# Fitting a nanobody to glutaredoxin 3

A protein surface that mixes charged and oily groups poses an awkward problem: a partner must cover the hydrocarbon without stranding the charges and backbone groups beside it. Glutaredoxin 3 from Eubacterium presents such a site, built from strands, loops and flanking helices. The binder is a 125-residue nanobody, with edits chosen by a script. All structures and binding effects here are inferred by computation, not observed.

Target sequence: MQNRKITLYTWPHCPFCISAKRLLKARGLQYEDYNILGKSAEKEDLIAKTGQTTVPYIFFDDELIGGYSELAALDDSGKLAEIFGK

Starting nanobody: QVQLQESGGGLVQAGGSLRLSCAASGHTSSIKAVGWFRQAPGKEREFVGAIRMLTGVTSYADSVKDRFTISRDNAKNTVYLEMNNLKPEDTAVYYCAARTGSFRDLRGLELYSYWGQGTQVTVSS

The predicted pose of the binder on its target:
Amino acid sequence: MQNRKITLYTWPHCPFCISAKRLLKARGLQYEDYNILGKSAEKEDLIAKTGQTTVPYIFFDDELIGGYSELAALDDSGKLAEIFGK
Amino acid sequence: QVQLQESGGGLVQAGGSLRLSCAASGHTSSIKAVGWFRQAPGKEREFVGAIRMLTGVTSYADSVKDRFTISRDNAKNTVYLEMNNLKPEDTAVYYCAARTGSFRDLRGLELYSYWGQGTQVTVSS
Repeated sequence: MQNRKITLYTWPHCPFCISAKRLLKARGLQYEDYNILGKSAEKEDLIAKTGQTTVPYIFFDDELIGGYSELAALDDSGKLAEIFGK
Repeated sequence: QVQLQESGGGLVQAGGSLRLSCAASGHTSSIKAVGWFRQAPGKEREFVGAIRMLTGVTSYADSVKDRFTISRDNAKNTVYLEMNNLKPEDTAVYYCAARTGSFRDLRGLELYSYWGQGTQVTVSS
């Protein structure tokens, strides 16, 4: 059972969004993916709440991790495995 | 509400080490990040480093990178600042701060809603 909920806000053909999903799948991590392409009100709300202007938005529970670069850094350092008990 | 109390400051010789503690009380489960800031006399308060409470990810100012380490003890609701190889320019009042928002940036003072009273660190030559 996964101990943290992972949520992505993405655009379907964004390369970093694809890379984030690929990384999560490779680590056996479950996630919810919300396509926000063309949903400017939702994008504006995310910007206001996080200060991040680019997709993907990656959350563990209610905490913003950032985008693909931040997720990859957690993976490279072993912290992603530590957080999820892998 | 969240309350923060720093401790562990003091006088230390250059090259020495010191560990500061930031004890949190109150509604501590709402804290998303704890930051350390410092202020030397006549200067503006500046970012030292911060830790994200969920992930343990840390960020540091360039001036303290590789000399300072931030860690946490979630059981004690305490965040630590371990300062090594201290220099006279590290002399300042050190503050811990906490925030409940999930902002990407950890460096902005305006993002922190709760502040301790500060603890003096003095590094002699």

Numbering is sequential along each chain and follows no antibody scheme. Edits always refer to the nanobody, and each variant is made from and compared with the incumbent, the best design so far.

## 1. R52T + F103Y + R104D

In CDR2, Arg52 grazes the target's Glu63 and Leu64. In CDR3, Phe103 rests on target Lys49, Thr50 and Gly51, while Arg104 forms a salt bridge with Glu70, meets Gln52 and Leu64, and hydrogen-bonds to Thr50, backbone to backbone.

The variant is predicted to bind much worse, and no reliable pose emerges. Aspartate at 104 would face the target's Glu70 with a like charge, a plausible cause, although either other edit may contribute.

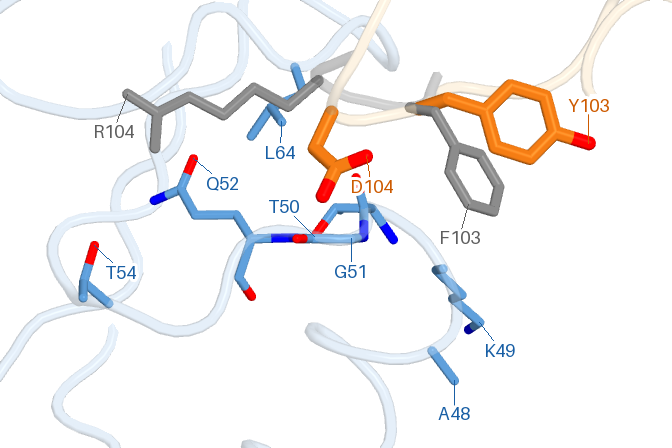
R104D and F103Y near target Lys49, Thr50, Gln52 and Leu64, with old side chains gray, new ones orange and target residues blue. Only one of the repeated predictions is pictured each time, with dashes for its possible hydrogen bonds; the description keeps to bonds found in a majority of the models.

## 2. R99Q + T100E

Neither Arg99 nor Thr100, both in CDR3, makes lasting contact with the target.

Predicted affinity increases, and this variant becomes the incumbent. Gln99 and Glu100 make no lasting contact either, so contacts do not explain the gain. An effect on loop shape or overall charge is possible.

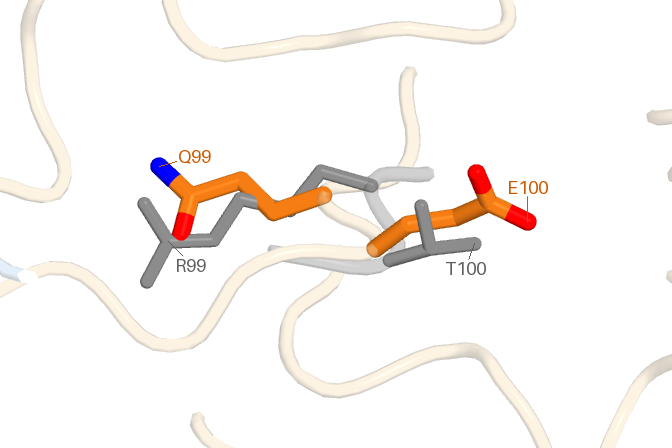
R99Q and T100E, with no target residue close enough to be drawn.

## 3. K32G + T55D + F103L

Lys32 in CDR1 pairs with the target's Asp62 and leans on Glu63. Thr55 in CDR2 sits against target Leu74 and Ile83, and Phe103 covers Lys49 and Thr50.

The modelled interface deteriorates sharply, leaving the binder's placement uncertain. Aspartate at 55 would press a charge against hydrocarbon, which is costly because it must shed water. The simultaneous loss of the lysine and the aromatic ring may also matter.

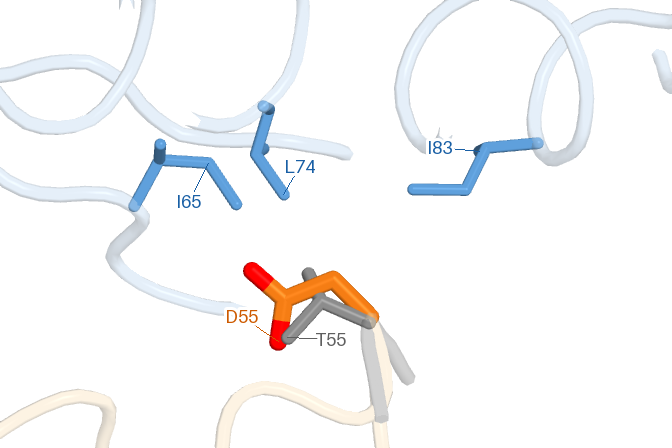
T55D beside target Ile65, Leu74 and Ile83.

## 4. K32R + R52Q + R104Q

The binder's Lys32 forms its salt bridge with Asp62, and Arg52 lies lightly against Glu63 and Leu64. Arg104 hydrogen-bonds to target Thr50 and Gln52 and pairs with Glu70.

This combination is predicted to be very harmful, with no dependable pose. Two positive charges disappear from beside an acidic surface, and glutamine at 104 cannot form a salt bridge, which may explain part of the loss.

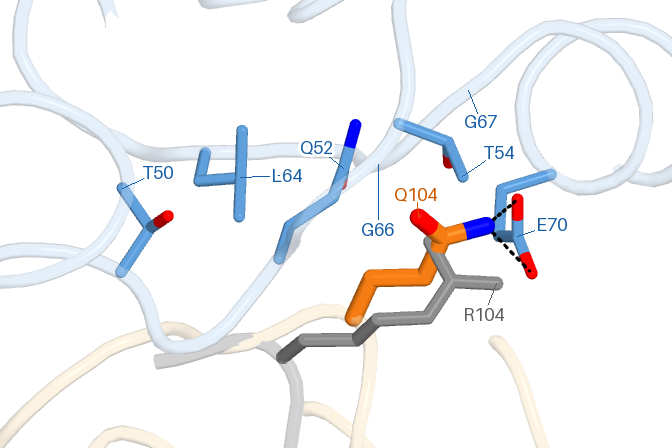
R104Q among target Thr50, Gln52, Leu64 and Glu70.

## 5. R52I + L54M + S102R

Arg52 only brushes the target, whereas Leu54 in CDR2 nestles against its Arg4, Phe60 and Glu63. Ser102 in CDR3 lies against target Glu63 and Leu64 and hydrogen-bonds to the Leu64 backbone.

Predicted affinity decreases steeply, and the complex has no well-defined arrangement. Serine sits close to the target's main chain, so arginine may be too large there. The effects of the CDR2 edits cannot be separated from this.

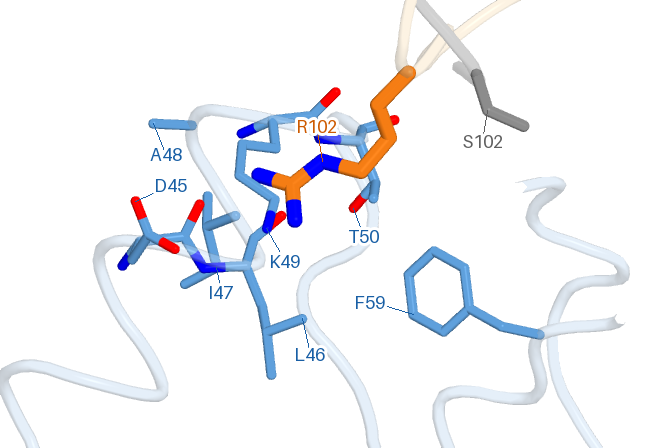
S102R near target Leu46, Lys49, Thr50 and Phe59.

## 6. L54W + T55D + R104L

Leu54 contacts the target's Arg4, Phe60 and Glu63, and Thr55 its Leu74 and Ile83. Arg104 engages Thr50, Gln52 and Glu70.

The variant is predicted to bind far worse and cannot be placed with confidence. Each edit has a possible cost: tryptophan adds considerable bulk, aspartate again faces oily residues, and leucine offers Glu70 no polar partner.

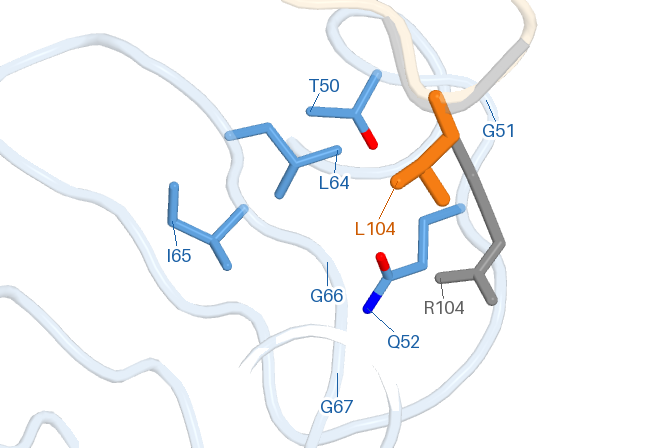
R104L near target Thr50, Gln52, Leu64 and Gly66.

## 7. S102D + R104N

Ser102 bonds to the backbone of target Leu64, while Arg104 bonds to Thr50 and Gln52 and reaches across to Glu70.

Together the edits are predicted to be strongly harmful, and no convincing pose remains. Aspartate would bring negative charge near the target's Asp62 and Glu63, and asparagine is probably too short to reach Glu70.

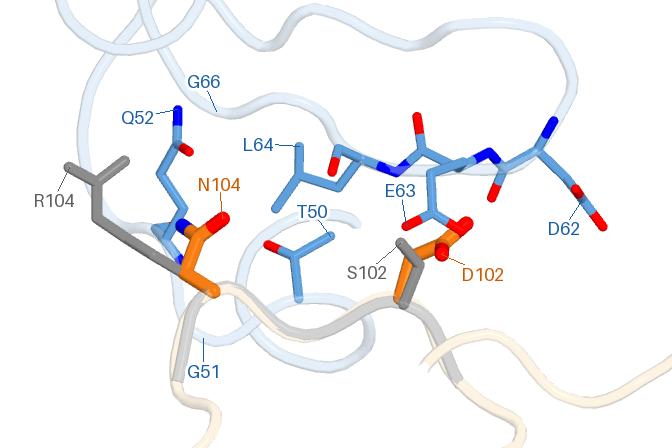
R104N and S102D near target Thr50, Gln52, Asp62, Glu63 and Leu64.

## 8. V57T + S102T

Val57 in CDR2 makes glancing contact with target Leu74 and Lys79. Ser102 sits on Glu63 and Leu64, bonded to the latter's backbone.

The modelled interface deteriorates, though a pose survives. Thr102 keeps serine's contacts, Thr57 has no steady partner, and the binder's Arg72 now lies near the target's like-charged Lys79. That repulsion, the lost valine contact or crowding by the added methyl at 102 could each be responsible.

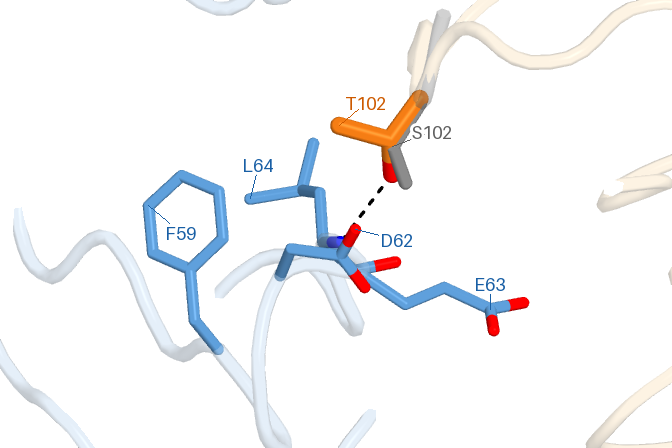
S102T beside target Phe59, Asp62, Glu63 and Leu64.

## 9. L54Y + V57L

Leu54 fits against the target's Arg4, Phe60 and Glu63, and Val57 skims its Leu74 and Lys79.

Predicted affinity decreases greatly, with no trustworthy pose. Both replacements are larger than the originals. Since tryptophan at 54 also accompanied a large loss, that position may lack room for an aromatic ring, though neither case isolates it.

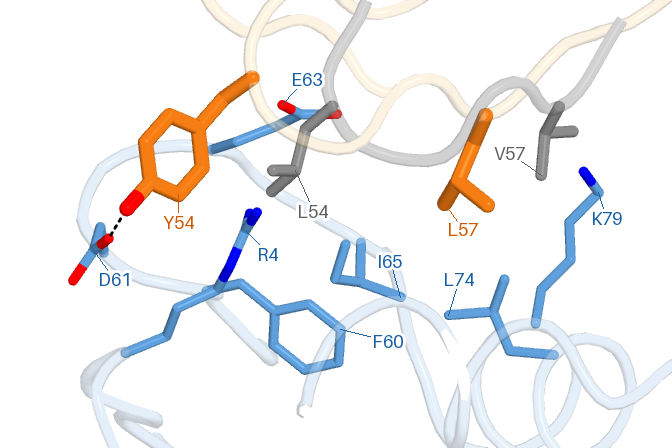
L54Y and V57L near target Arg4, Phe60, Glu63, Leu74 and Lys79.

## 10. K32L + L54I + R104Y

Lys32 and Arg104 supply the salt bridges to target Asp62 and Glu70, respectively. Leu54 lies against Arg4, Phe60 and Glu63.

The variant is predicted to bind better and becomes the incumbent. Leu32 rests on Asp62, and Ile54 keeps leucine's partners while adding a hydrogen bond from its backbone to Glu63. Tyr104 retains the Thr50 backbone bond, spreads over Gln52, Leu64, Gly66 and Glu70, and hydrogen-bonds to Glu70.

The rest of CDR2 also engages more closely: Arg52 settles against Glu63, the Met53 backbone bonds to that same glutamate, and Thr55 reaches Phe60. Neither salt bridge is therefore indispensable in the model. Closer packing and new hydrogen bonds probably compensate, but no single edit can take the credit.

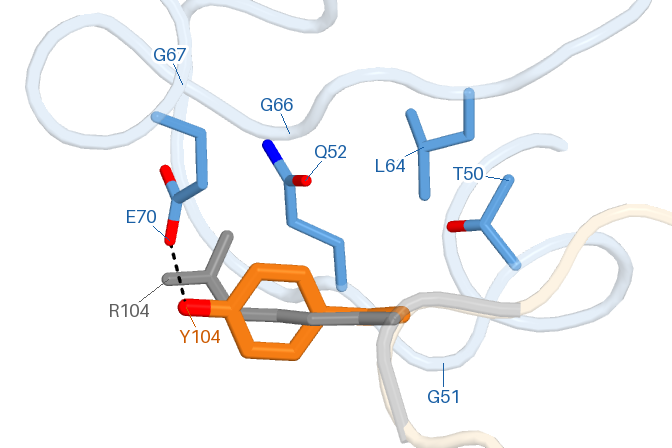
R104Y among target Thr50, Gln52, Leu64, Gly66 and Glu70.

## 11. I54Q + S102Y + F103L

Ile54 touches the target's Arg4 and Phe60 and bonds through its backbone to Glu63. Ser102 adjoins Glu63 and Leu64, and Phe103 lies over Lys49 and Thr50.

The modelled interface deteriorates severely, and the pose becomes indeterminate. Tyrosine may overfill the space at 102, while glutamine at 54 and leucine at 103 would each give up some nonpolar contact.

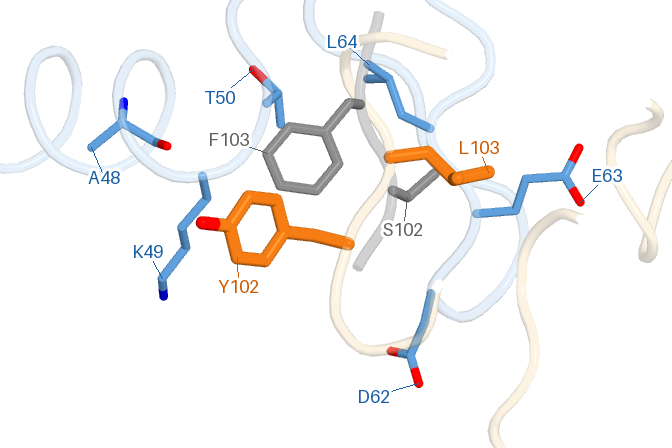
S102Y and F103L near target Lys49, Thr50, Asp62, Glu63 and Leu64.

## 12. R52K + S102A + Y104R

Arg52 leans on the target's Glu63, and Ser102 bonds to its Leu64 backbone. Tyr104 covers Gln52, Leu64 and Gly66 and hydrogen-bonds to Thr50 and Glu70.

The modelled interface improves, making this the incumbent. Lys52 stays on Glu63 and gains a hydrogen bond to the Leu64 backbone. Ala102, lacking serine's hydroxyl, only brushes Lys49, Thr50, Phe59, Asp62 and Leu64. Arg104 recovers the Gln52 hydrogen bond and Glu70 salt bridge, and Leu32 extends its contact to Glu63.

The job of bonding to Leu64 thus passes from CDR3 to CDR2. Alanine may make room for lysine to do it, although the restored salt bridge could also account for the gain.

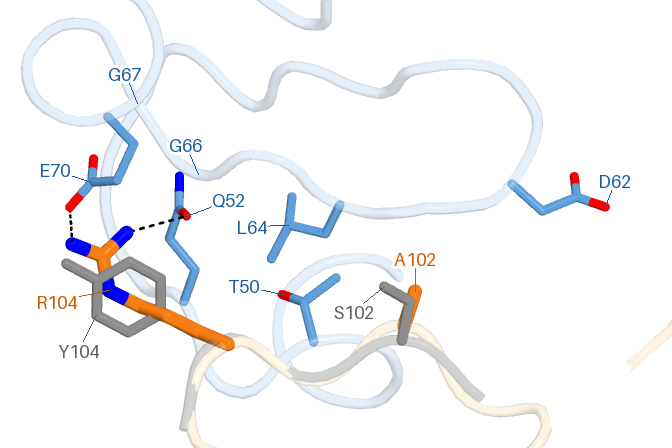
Y104R and S102A near target Thr50, Gln52, Asp62, Leu64 and Glu70.

## 13. L32K + K52H + T55S

Leu32 covers target Asp62 and Glu63, and Lys52 touches Glu63 and bonds to the Leu64 backbone. Thr55 now contacts Phe60, Leu74 and Ile83 and hydrogen-bonds to Glu63 through both backbone and side chain.

These edits are predicted to be highly harmful, leaving no credible pose. Histidine probably lacks lysine's reach, and serine lacks threonine's methyl for the oily patch. Lysine at 32 was tolerated earlier, so it seems a less likely sole cause.

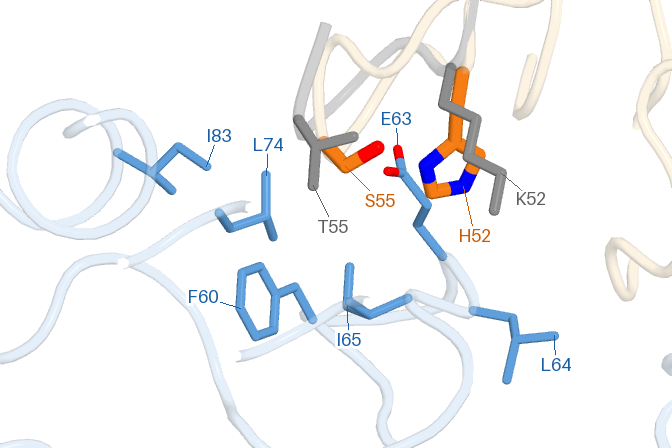
T55S and K52H near target Phe60, Glu63, Leu64, Leu74 and Ile83.

## 14. L32R + I54R + R104L

Leu32 lies on the target's Asp62 and Glu63, and Ile54 on its Arg4, Phe60, Asp61 and Glu63. Arg104 engages Thr50, Gln52 and Glu70.

The variant is predicted to bind much worse, with its orientation unresolved. Although the site is acidic, arginine at 54 would sit beside the target's own Arg4, and leucine at 104 would abandon the pairing with Glu70. Adding positive charge does not appear sufficient.

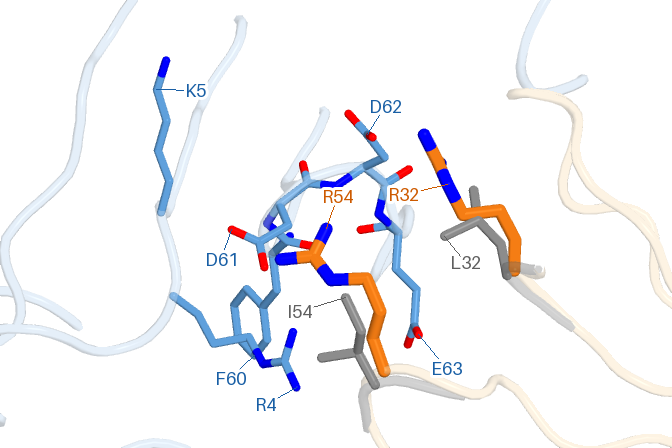
I54R and L32R near target Arg4, Phe60, Asp61, Asp62 and Glu63.

## 15. K52R + M53K + R104H

Lys52 meets target Glu63 and bonds to the Leu64 backbone, while Met53 bonds to Glu63 through its own backbone. Arg104 holds Thr50, Gln52 and Glu70.

Predicted affinity decreases. Lys53 preserves the backbone bond, which needs no particular side chain, but Arg52 loses the bond to Leu64. His104 keeps the Thr50 bond and touches Gln52 and Leu64, yet neither hydrogen-bonds to Gln52 nor reaches Glu70. Phe103 also loses contact with Thr50. These scattered losses plausibly add up.

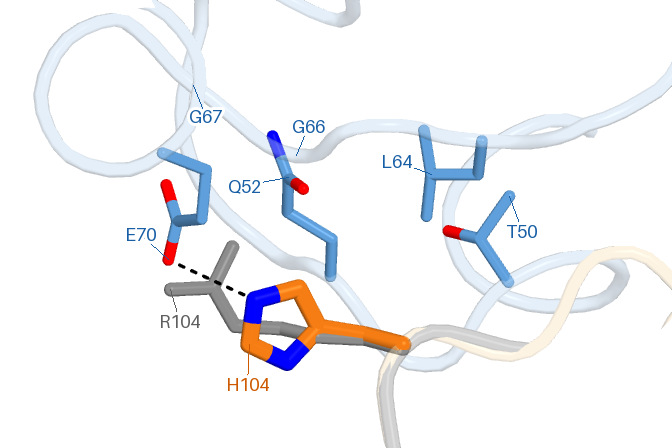
R104H among target Thr50, Gln52, Leu64 and Glu70.

## 16. I54D + V57Y + A102Y

Ile54 sits against the target's Arg4, Phe60, Asp61 and Glu63. Val57 grazes Leu74 and Lys79, and Ala102 lightly touches Lys49, Thr50, Phe59, Asp62 and Leu64.

The modelled interface deteriorates drastically, and no pose can be trusted. Aspartate would lie near two target carboxylates, and the tyrosines may not fit. Light contact with many neighbours, as at 102, can signal a confined space.

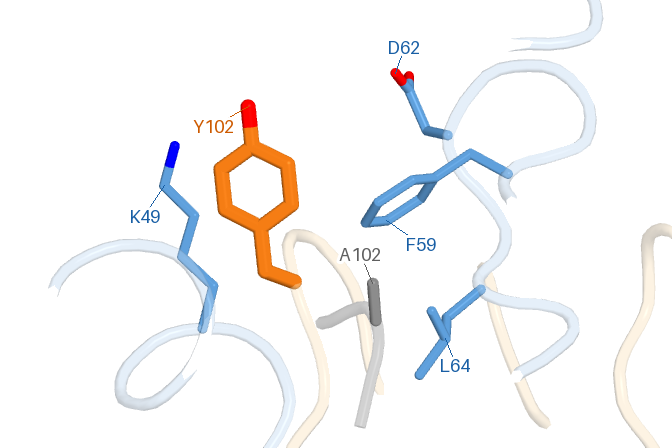
A102Y near target Lys49, Phe59, Asp62 and Leu64.

## What this target wants from a binder

The best design is variant 12, which carries K32L + R52K + L54I + R99Q + T100E + S102A relative to the start. It is predicted to bind far better than the starting nanobody, and its interface is modelled with confidence.

Final nanobody: QVQLQESGGGLVQAGGSLRLSCAASGHTSSILAVGWFRQAPGKEREFVGAIKMITGVTSYADSVKDRFTISRDNAKNTVYLEMNNLKPEDTAVYYCAAQEGAFRDLRGLELYSYWGQGTQVTVSS

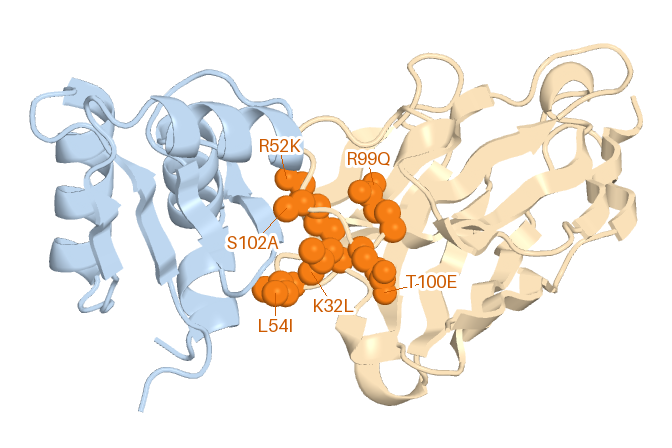
The final complex, with the target pale blue, the binder pale orange and side chains that differ from the start shown as orange spheres.

The predictions favor a CDR2 fitted closely around the target's Glu63, which receives hydrogen bonds from the backbones of binder residues 53, 54 and 55. Lysine at 52 reaches the Leu64 backbone, and a branched aliphatic residue at 54 covers Arg4 and Phe60. Threonine at 55 offers both a hydroxyl for Glu63 and a methyl for the patch around Leu74 and Ile83. Nearby, leucine at 32 can lie over Asp62 and Glu63 without a salt bridge.

In CDR3, the predictions favor alanine or serine at 102, phenylalanine at 103 over the target's Lys49 and Thr50, and a residue at 104 long enough to give Glu70 a polar partner. Arginine and tyrosine both manage this while keeping the backbone bond to Thr50. Gln99 and Glu100 are favored as a pair, for reasons the contacts do not reveal.

The predictions disfavor bulk at 57 and 102, aromatic or polar residues at 54, aspartate at 55 or 102, and side chains at 104 that cannot bond to Glu70. Because every variant combines edits, these preferences are inferences from recurring patterns.